Scientist: The starting design is a 63-residue minibinder against a Roadblock/LAMTOR2 domain-containing protein from Flavobacteriales. How does it sit?

Target: MVDLNILVAETGADSGLIFSIDGILIESYNLEYDGNVAAMIGMILKMSLELSEDLNKGDLKQLMIKNCDGIVVANKDHNDNCIALLSKDLSKMGLLLRKMDTIFNN

Starting design: VPASRPELRRLRRFLRFLRRLERRRDPGSGLYISFSDRRAGRADEEYGPPALIRILEDAIAAS

Here is the predicted structure of the unmutated complex.
């Protein structure tokens, strides 16, 4: 079991969530509008999976959304269980990516 | 194999989404996606916003 509190602390993220790819929130840490965020990230993950299926690119592993205000990193396992981490600090990008890769067996 | 009509609709929808996301963000902002092809044993492939748009444009044009 992933402990969101520990994961957020170790990566320096601001918040996190555990959700299904269908956008159903399971757990969140330090995040307002957590259900809406889970639904939005789930929708993007689904579109990315459909892209992979349509174009034969393999299995979806990770997505990242970044802009000048922050970064979201989300990973999916083989059972469509998802974890996302959010940070307002772009300098955390490398640590977020590495920790998520470690948890999801890269 | 040529894209089916439902596939083509999905590709066009995703392309519109990515173009809207890019237009409303700073340079270098947007969606990055990593895929793994377990069956082929290939290394992960990462695609950023220009590459995703190009892949979609090419797939639509080929159909």
């Amino acid at each position: 079991m992933v402990d969101l509190n520990i994961l957020v602390a170790e990566t320096g993220a601001d918040s996190g969530l555990i959700f299904s790819i269908d956008g159903i929130l399971i757990e969140s840490y330090n995040l307002e509008y957590d259900g809406n965020v889970a639904a939005m990230i789930g929708m993007i993950l689904k579109m990315s999976l459909e892209l992979s299926e349509d174009l034969n690119k393999g299995d979806l592993k990770q997505l990242m959304i970044k802009n000048c205000d922050g970064i979201v990193v989300a990973n999916k396992d083989h059972n469509d269980n998802c974890i996302a981490l959010l940070s307002k600090d772009l300098s955390k990008m490398g640590l977020l990516l590495r920790k998520m890769d470690t948890i999801f067996n890269n | 194999v040529p894209a089916s009509r439902p596939e083509l609709r999905r590709l066009r929808r995703f392309l519109r989404f990515l173009r809207r996301l890019e237009r409303r963000r700073d340079p270098g902002s947007g969606l990055y996606i990593s895929f793994s092809d377990r069956r082929a044993g290939r290394a992960d492939e990462e695609y950023g916003p220009p590459a995703l748009i190009r892949i979609l444009e090419d797939a639509i044009a080929a159909s």

Colleague: Its first strand pairs, backbone to backbone, with the target's Asp59 to Lys66 strand. Its first helix lies along a target helix, with binder Phe14 and Phe17 covering a patch formed by target Ile44, Met47, Ser48 and Leu51. All structures and outcomes here are predictions, with no measurements behind them.

Scientist: Tell me what p.Ser34Thr/p.Ile55Ala does to affinity.

Colleague: It raises predicted affinity, so this mutant becomes the template, our best design so far. Thr34 keeps the strand's hydrogen bonds and shifts its packing from target Gln62 to Lys61. On the binder's second helix, Ala55 settles against target Leu55, which isoleucine only grazed. Threonine suits strands, but either substitution could be responsible.

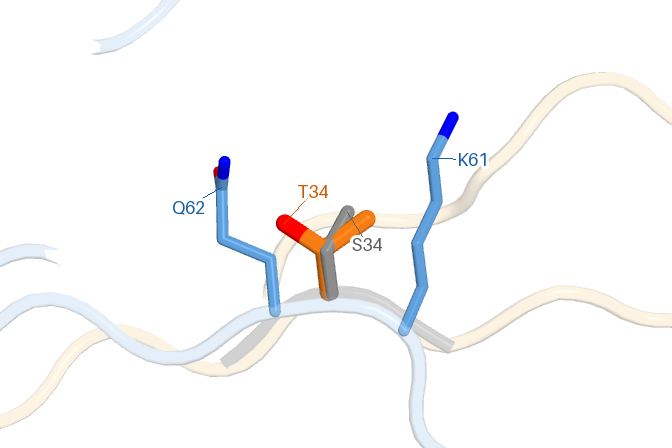
Position 34 in p.Ser34Thr beside target Lys61 and Gln62, with the old side chain gray, the new one orange and target residues blue. Each close-up shows one of several predicted models, with close polar atoms joined by dashes; the text counts only contacts that most of the models share.

Scientist: Is p.Arg10Lys/p.Gly28Glu favourable or unfavourable?

Colleague: Unfavourable, by prediction. Lys10 preserves the salt bridge to target Glu50, and Glu28, like glycine, hardly reaches target Lys66. However, binder Asp26 loses its hold on target Cys68, so perhaps replacing the flexible glycine disturbs their shared loop.

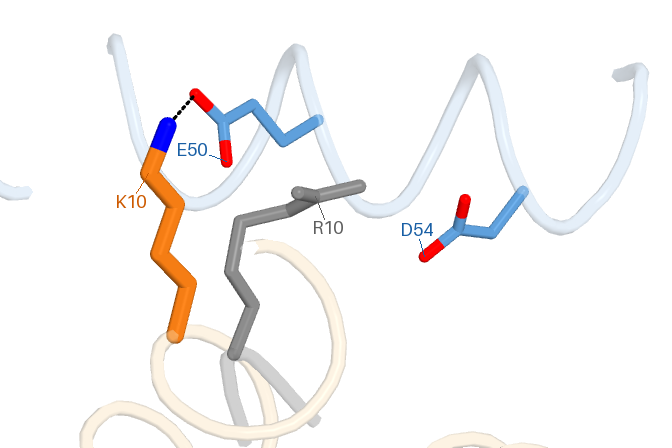
The p.Arg10Lys substitution with target Glu50 and Asp54.

Scientist: Does p.Leu31Val/p.Asp44Glu compromise binding relative to the template?

Colleague: Yes, in the model. Leu31 reaches from the first strand to target Ile44, Leu63 and Ile65, and valine seems too short to fill that hydrophobic space. Glu44, on the second strand, retains the salt bridge to target Lys61, making valine the likelier cause.

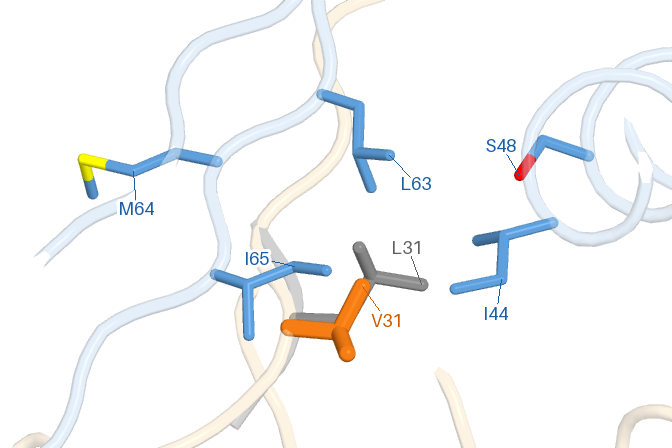
The p.Leu31Val substitution among target Ile44, Leu63, Met64 and Ile65.

Scientist: Explain how p.Ile33Met/p.Phe35Arg changes binding.

Colleague: It erodes predicted binding severely, leaving no reliable placement. In the template's first strand, Ile33 rests on target Ser48, and Phe35 on target Ser52, Lys57 and Leu60. Burying a charge where that ring sat is plausibly costly, though methionine may contribute.

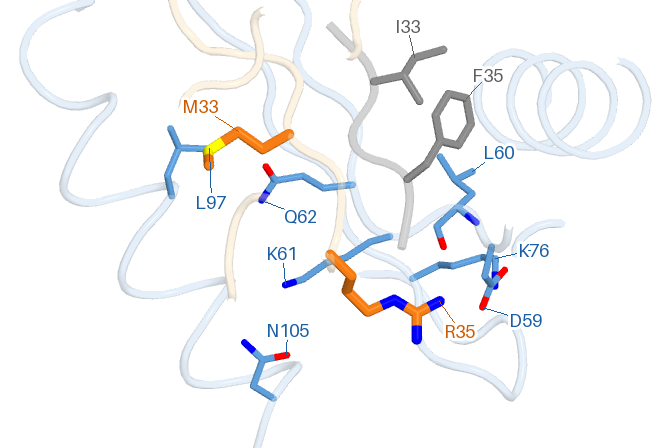
The p.Ile33Met/p.Phe35Arg mutant laid onto the template's pose, near target Asp59, Leu60, Lys61 and Gln62.

Scientist: Is p.Ser29Glu/p.Leu56Ile an improvement?

Colleague: Yes, a predicted improvement, and the new template. Serine touched target Asn67; the longer Glu29 also lies against target Lys66 and hydrogen-bonds to the Cys68 backbone, as binder Asp26 lets go. Ile56 meets target Leu51 just as leucine did. The visible change is in the loop, but neither substitution is isolated.

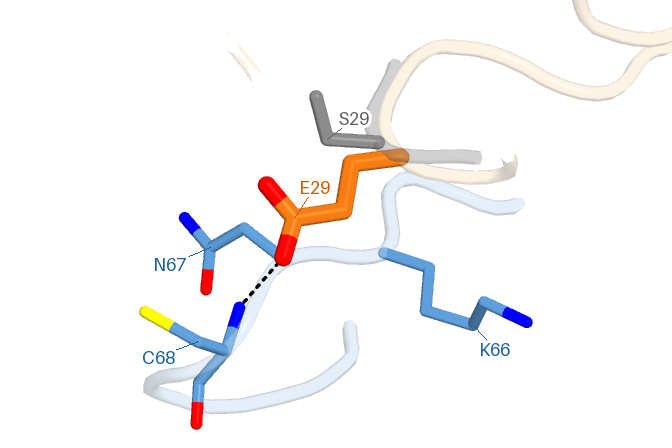
The p.Ser29Glu substitution with target Lys66, Asn67 and Cys68.

Scientist: How should p.Phe17Tyr/p.Leu52Phe rank against the template?

Colleague: Far below, with no dependable complex predicted. Tyrosine brings a hydroxyl to a position facing the nonpolar target Ile44 and Met47. Leu52, on the second helix, only brushes target Leu51, so a bulkier ring there might instead strain the binder's own packing.

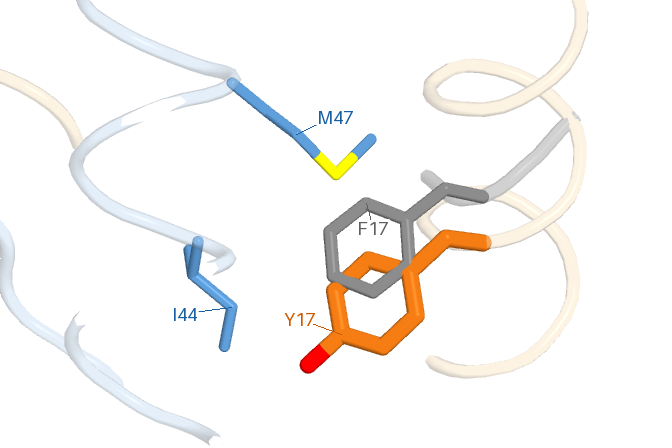
The p.Phe17Tyr substitution with target Ile44 and Met47.

Scientist: What does p.Phe17Leu/p.Tyr32His do to affinity?

Colleague: It leaves predicted affinity about unchanged, so the template stays. Leu17 still covers target Ile44 and Met47, suggesting an aromatic ring is optional. His32 keeps the backbone pairing and packing with target Met64, but gives up Lys66.

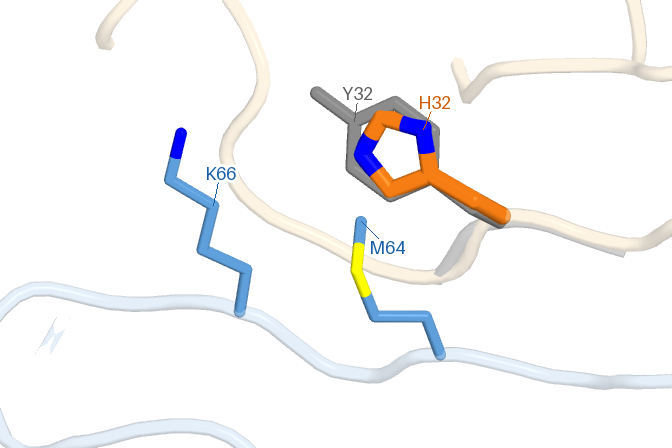
The p.Tyr32His substitution with target Met64 and Lys66.

Scientist: State whether p.Leu52Gln/p.Ala55Gly is favourable or unfavourable.

Colleague: Strongly unfavourable; the prediction finds no convincing pose. Template Leu52 and Ala55 merely skim target Leu51 and Leu55, so lost contacts explain little. A polar glutamine and a helix-weakening glycine may destabilize the binder's second helix.

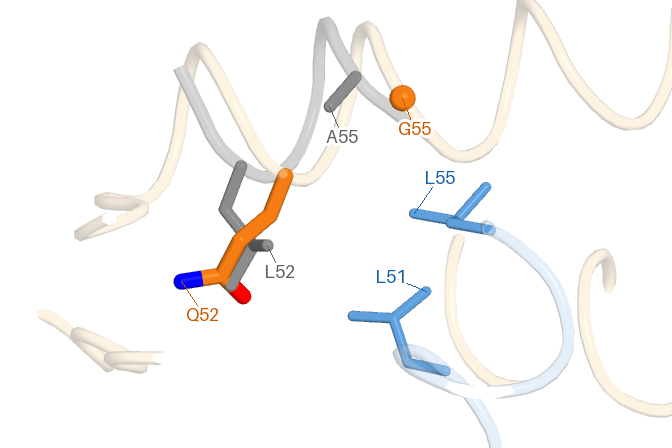
The p.Leu52Gln/p.Ala55Gly substitutions with target Leu51 and Leu55.

Scientist: Does p.Glu7Lys/p.Glu46Arg compromise binding?

Colleague: No, it improves predicted binding and becomes the template. On the first helix, Glu7 held a negative charge close to target Asp54. Lys7 removes that repulsion and hydrogen-bonds to Asp54's backbone. Arg46, on the second strand, comes just within reach of target Gln62, Met64 and Leu97, so lysine offers the clearer explanation, though not a proven one.

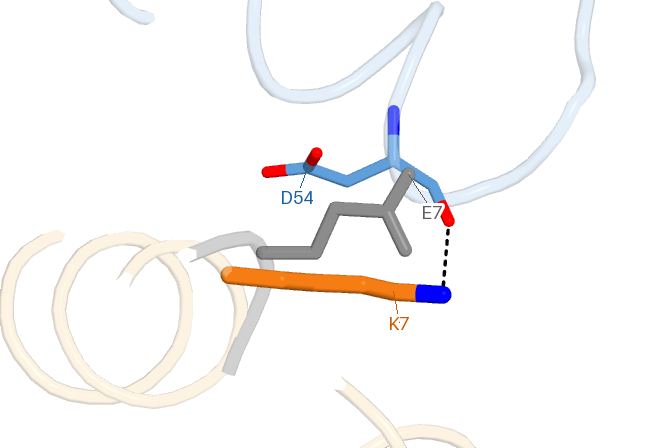
The p.Glu7Lys substitution with target Asp54.

Scientist: How does p.Ala3Leu/p.Ser36Asp change binding?

Colleague: It sharply erodes computed binding. Position 3 makes no lasting target contact either way. Asp36 keeps its backbone bond to target Asp59 but now presses against that acidic residue, possibly with repulsion. Binder Lys7 also loses its hydrogen bond.

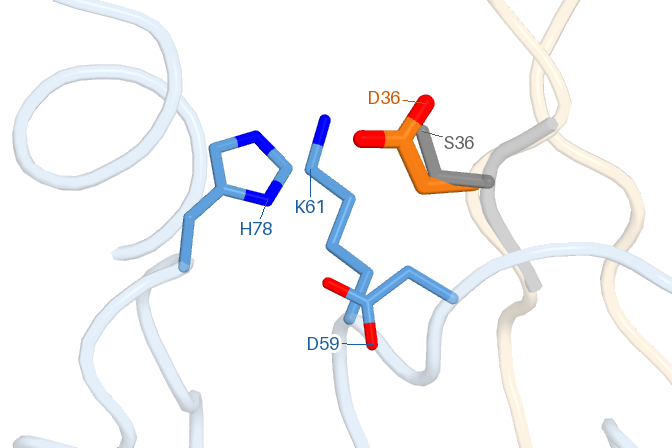
The p.Ser36Asp substitution with target Asp59, Lys61 and His78.

Scientist: Is p.Arg13Trp/p.Arg24Leu/p.Glu29Lys/p.Ser36Asp an improvement?

Colleague: No, it's a large predicted step backward. Positions 13 and 24 have little target contact before or after. Lys29 loses the hydrogen bond to target Cys68 and brings positive charge beside target Lys66, while Asp36 drops serine's packing on target Lys61. The blame can't be apportioned.

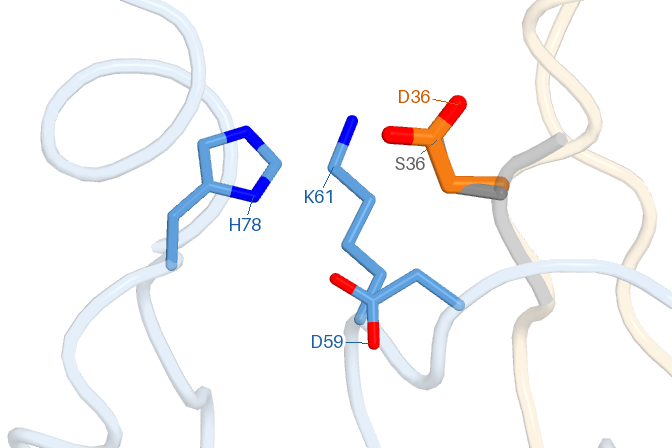
The p.Ser36Asp substitution in this mutant, near target Asp59, Lys61 and His78.

Scientist: Where does p.Glu22Leu/p.Glu29Ser/p.Thr34Ser/p.Ile56Leu rank?

Colleague: Far below the template, as modelled. Ser29 loses target Lys66 and Cys68, and Ser34 loses packing on target Lys61. Leu56 still meets target Leu51, and position 22 stays off the interface. Apart from Leu22, these reverse substitutions from earlier gains, and their effects may add up.

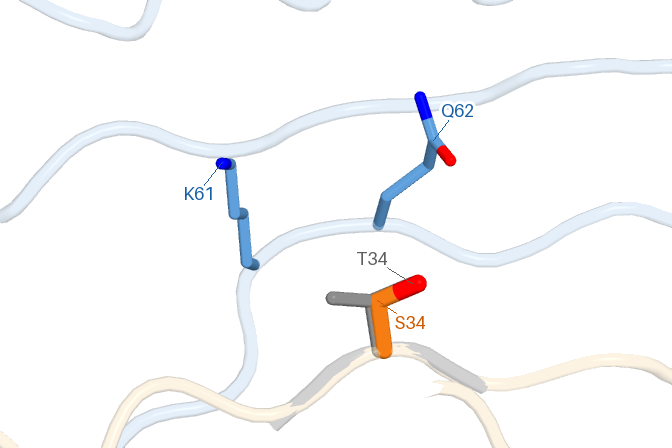
The p.Thr34Ser substitution with target Lys61 and Gln62.

Scientist: Tell me what p.Lys7Gln/p.Ser36Asp does to affinity.

Colleague: It lowers expected affinity. Gln7 still touches target Asp54, but without lysine's charge or backbone hydrogen bond. Asp36 again leans on target Asp59 and forms no salt bridge with neighbouring Lys61. Both could cost something.

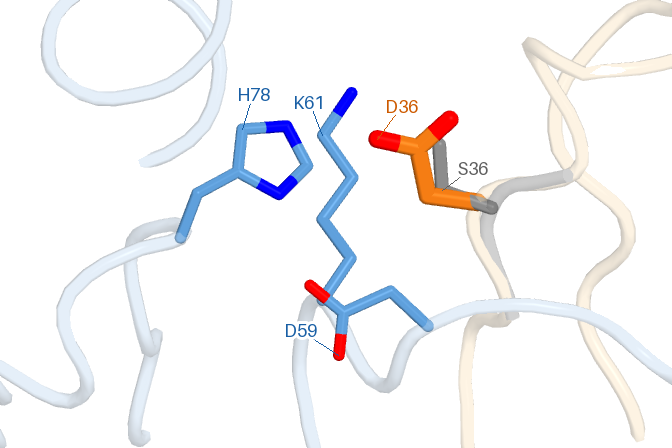
The p.Ser36Asp substitution beside target Asp59, Lys61 and His78.

Scientist: Is p.Arg10Lys/p.Leu11Ile favourable or unfavourable?

Colleague: Very unfavourable, the prediction says. In this template, Arg10 lies on target Glu50 and forms a salt bridge with Asp54; Lys10 scarcely reaches Glu50 and loses the bridge. Ile11 gains packing on target Asp54, but binder Lys7 loses its hydrogen bond there. Both Lys10 mutants fare worse, hinting that arginine's longer reach matters, though neither isolates it.

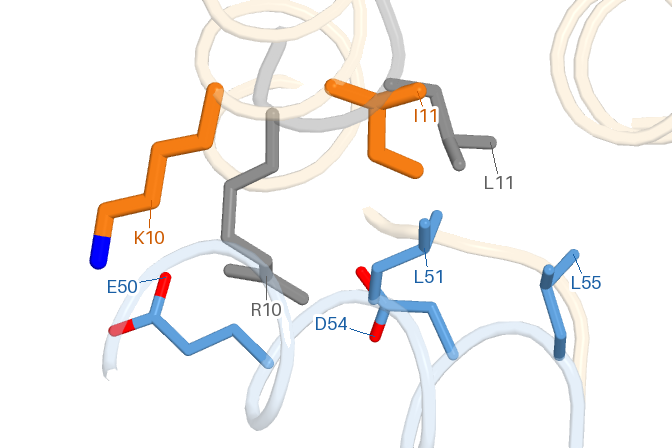
The p.Arg10Lys/p.Leu11Ile substitutions with target Glu50, Leu51, Asp54 and Leu55.

Scientist: Does p.Leu31His/p.Arg46Asp compromise binding?

Colleague: Yes, badly; no trustworthy pose is predicted. Histidine puts a polar ring where Leu31 nestles against target Leu63 and Ile65. Together with the valine result, that suggests a need for hydrophobic bulk. Asp46 loses little direct contact, but its reversed charge could also matter.

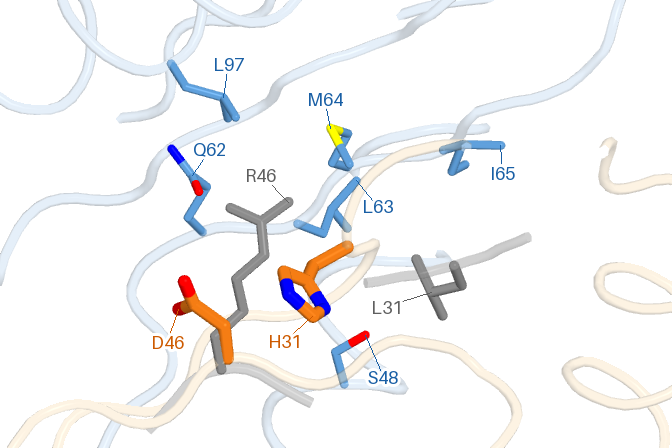
The p.Leu31His/p.Arg46Asp mutant laid onto the template's pose, near target Gln62, Leu63, Met64, Ile65 and Leu97.

Scientist: Explain how p.Ile33Leu/p.Asp37Gly changes binding.

Colleague: It leaves predicted binding essentially as is, and the template stands. Leu33 adds target Leu60 and Leu63 to the contact with Ser48, while Gly37 gives up aspartate's packing on target Lys57 and Gly58. These may cancel, or both may matter little.

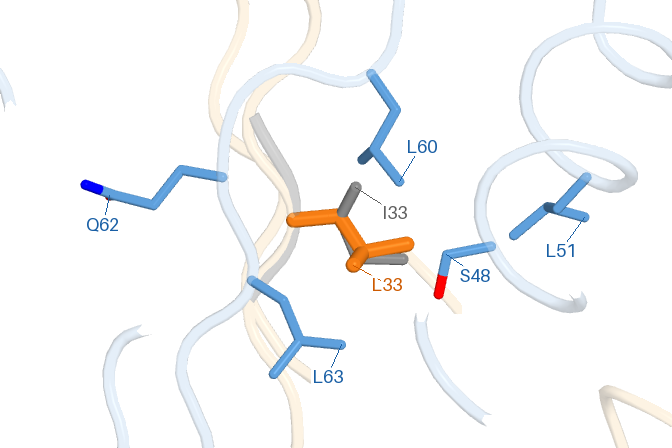
The p.Ile33Leu substitution with target Ser48, Leu60 and Leu63.

Scientist: Is p.Glu29Ser/p.Ser36Asp/p.Asp44Asn/p.Glu45Ala an improvement?

Colleague: Yes, a predicted improvement, and it is carried forward. Asp36 now forms the salt bridge with target Lys61 that Asn44 relinquishes. The earlier Asp36 mutants all kept Asp44, so the acids may have competed for that lysine. Ala45 surrenders a salt bridge to target Lys57. Ser29 loses target Lys66 and Cys68, but binder Asp26 regains its hydrogen bond to Cys68 and binder Arg23 pairs with target Asp69. The gain belongs to the combination.

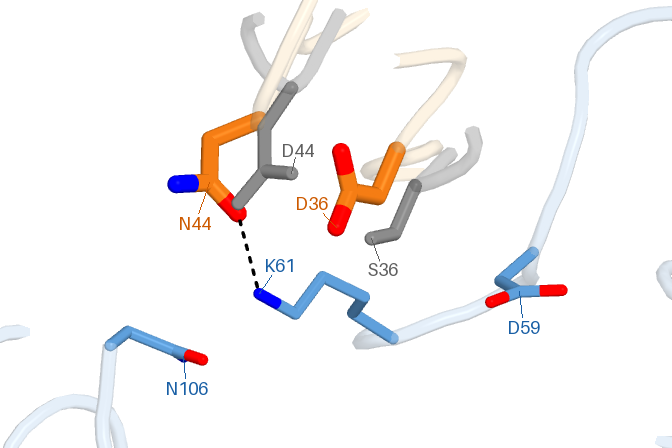
The p.Ser36Asp/p.Asp44Asn substitutions with target Asp59, Lys61 and Asn106.

Scientist: Which design is best overall?

Colleague: That last mutant, with a confidently modelled interface and far better predicted binding than the start. It carries p.Glu7Lys/p.Ser34Thr/p.Ser36Asp/p.Asp44Asn/p.Glu45Ala/p.Glu46Arg/p.Ile55Ala/p.Leu56Ile, with position 29 back to serine.

Final design: VPASRPKLRRLRRFLRFLRRLERRRDPGSGLYITFDDRRAGRANARYGPPALIRAIEDAIAAS

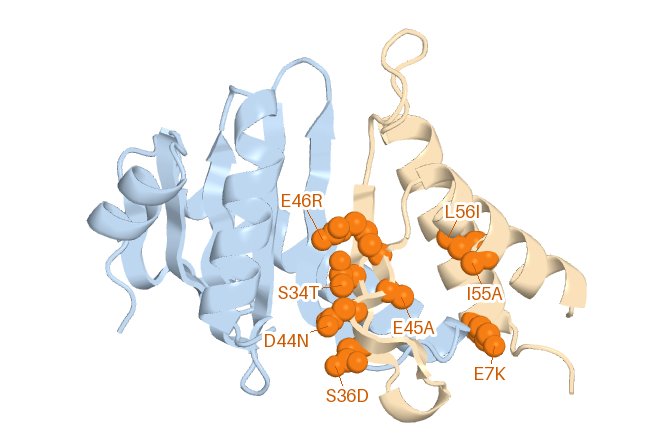
The final complex, with the target pale blue, the binder pale orange and side chains that differ from the start as orange spheres.

Scientist: What does this target want from a binder?

Colleague: The predictions favour a strand paired with target Asp59 to Lys66, supported by hydrophobic side chains at binder Phe14, Leu31 and Phe35, with phenylalanine or leucine at 17 and isoleucine or leucine at 33. They favour binder Lys7 and Arg10 facing the target's acidic Glu50 and Asp54, and an acid at binder 36 or 44, apparently not both, for target Lys61. A loop acid, binder Asp26 or Glu29, can hold the target's Cys68 backbone.

They argue against a short or polar residue at binder 31, a charge at 35, tyrosine at 17, an acid at 7, and disturbing the second helix around Leu52. Since substitutions always come in groups here, each preference is an inference.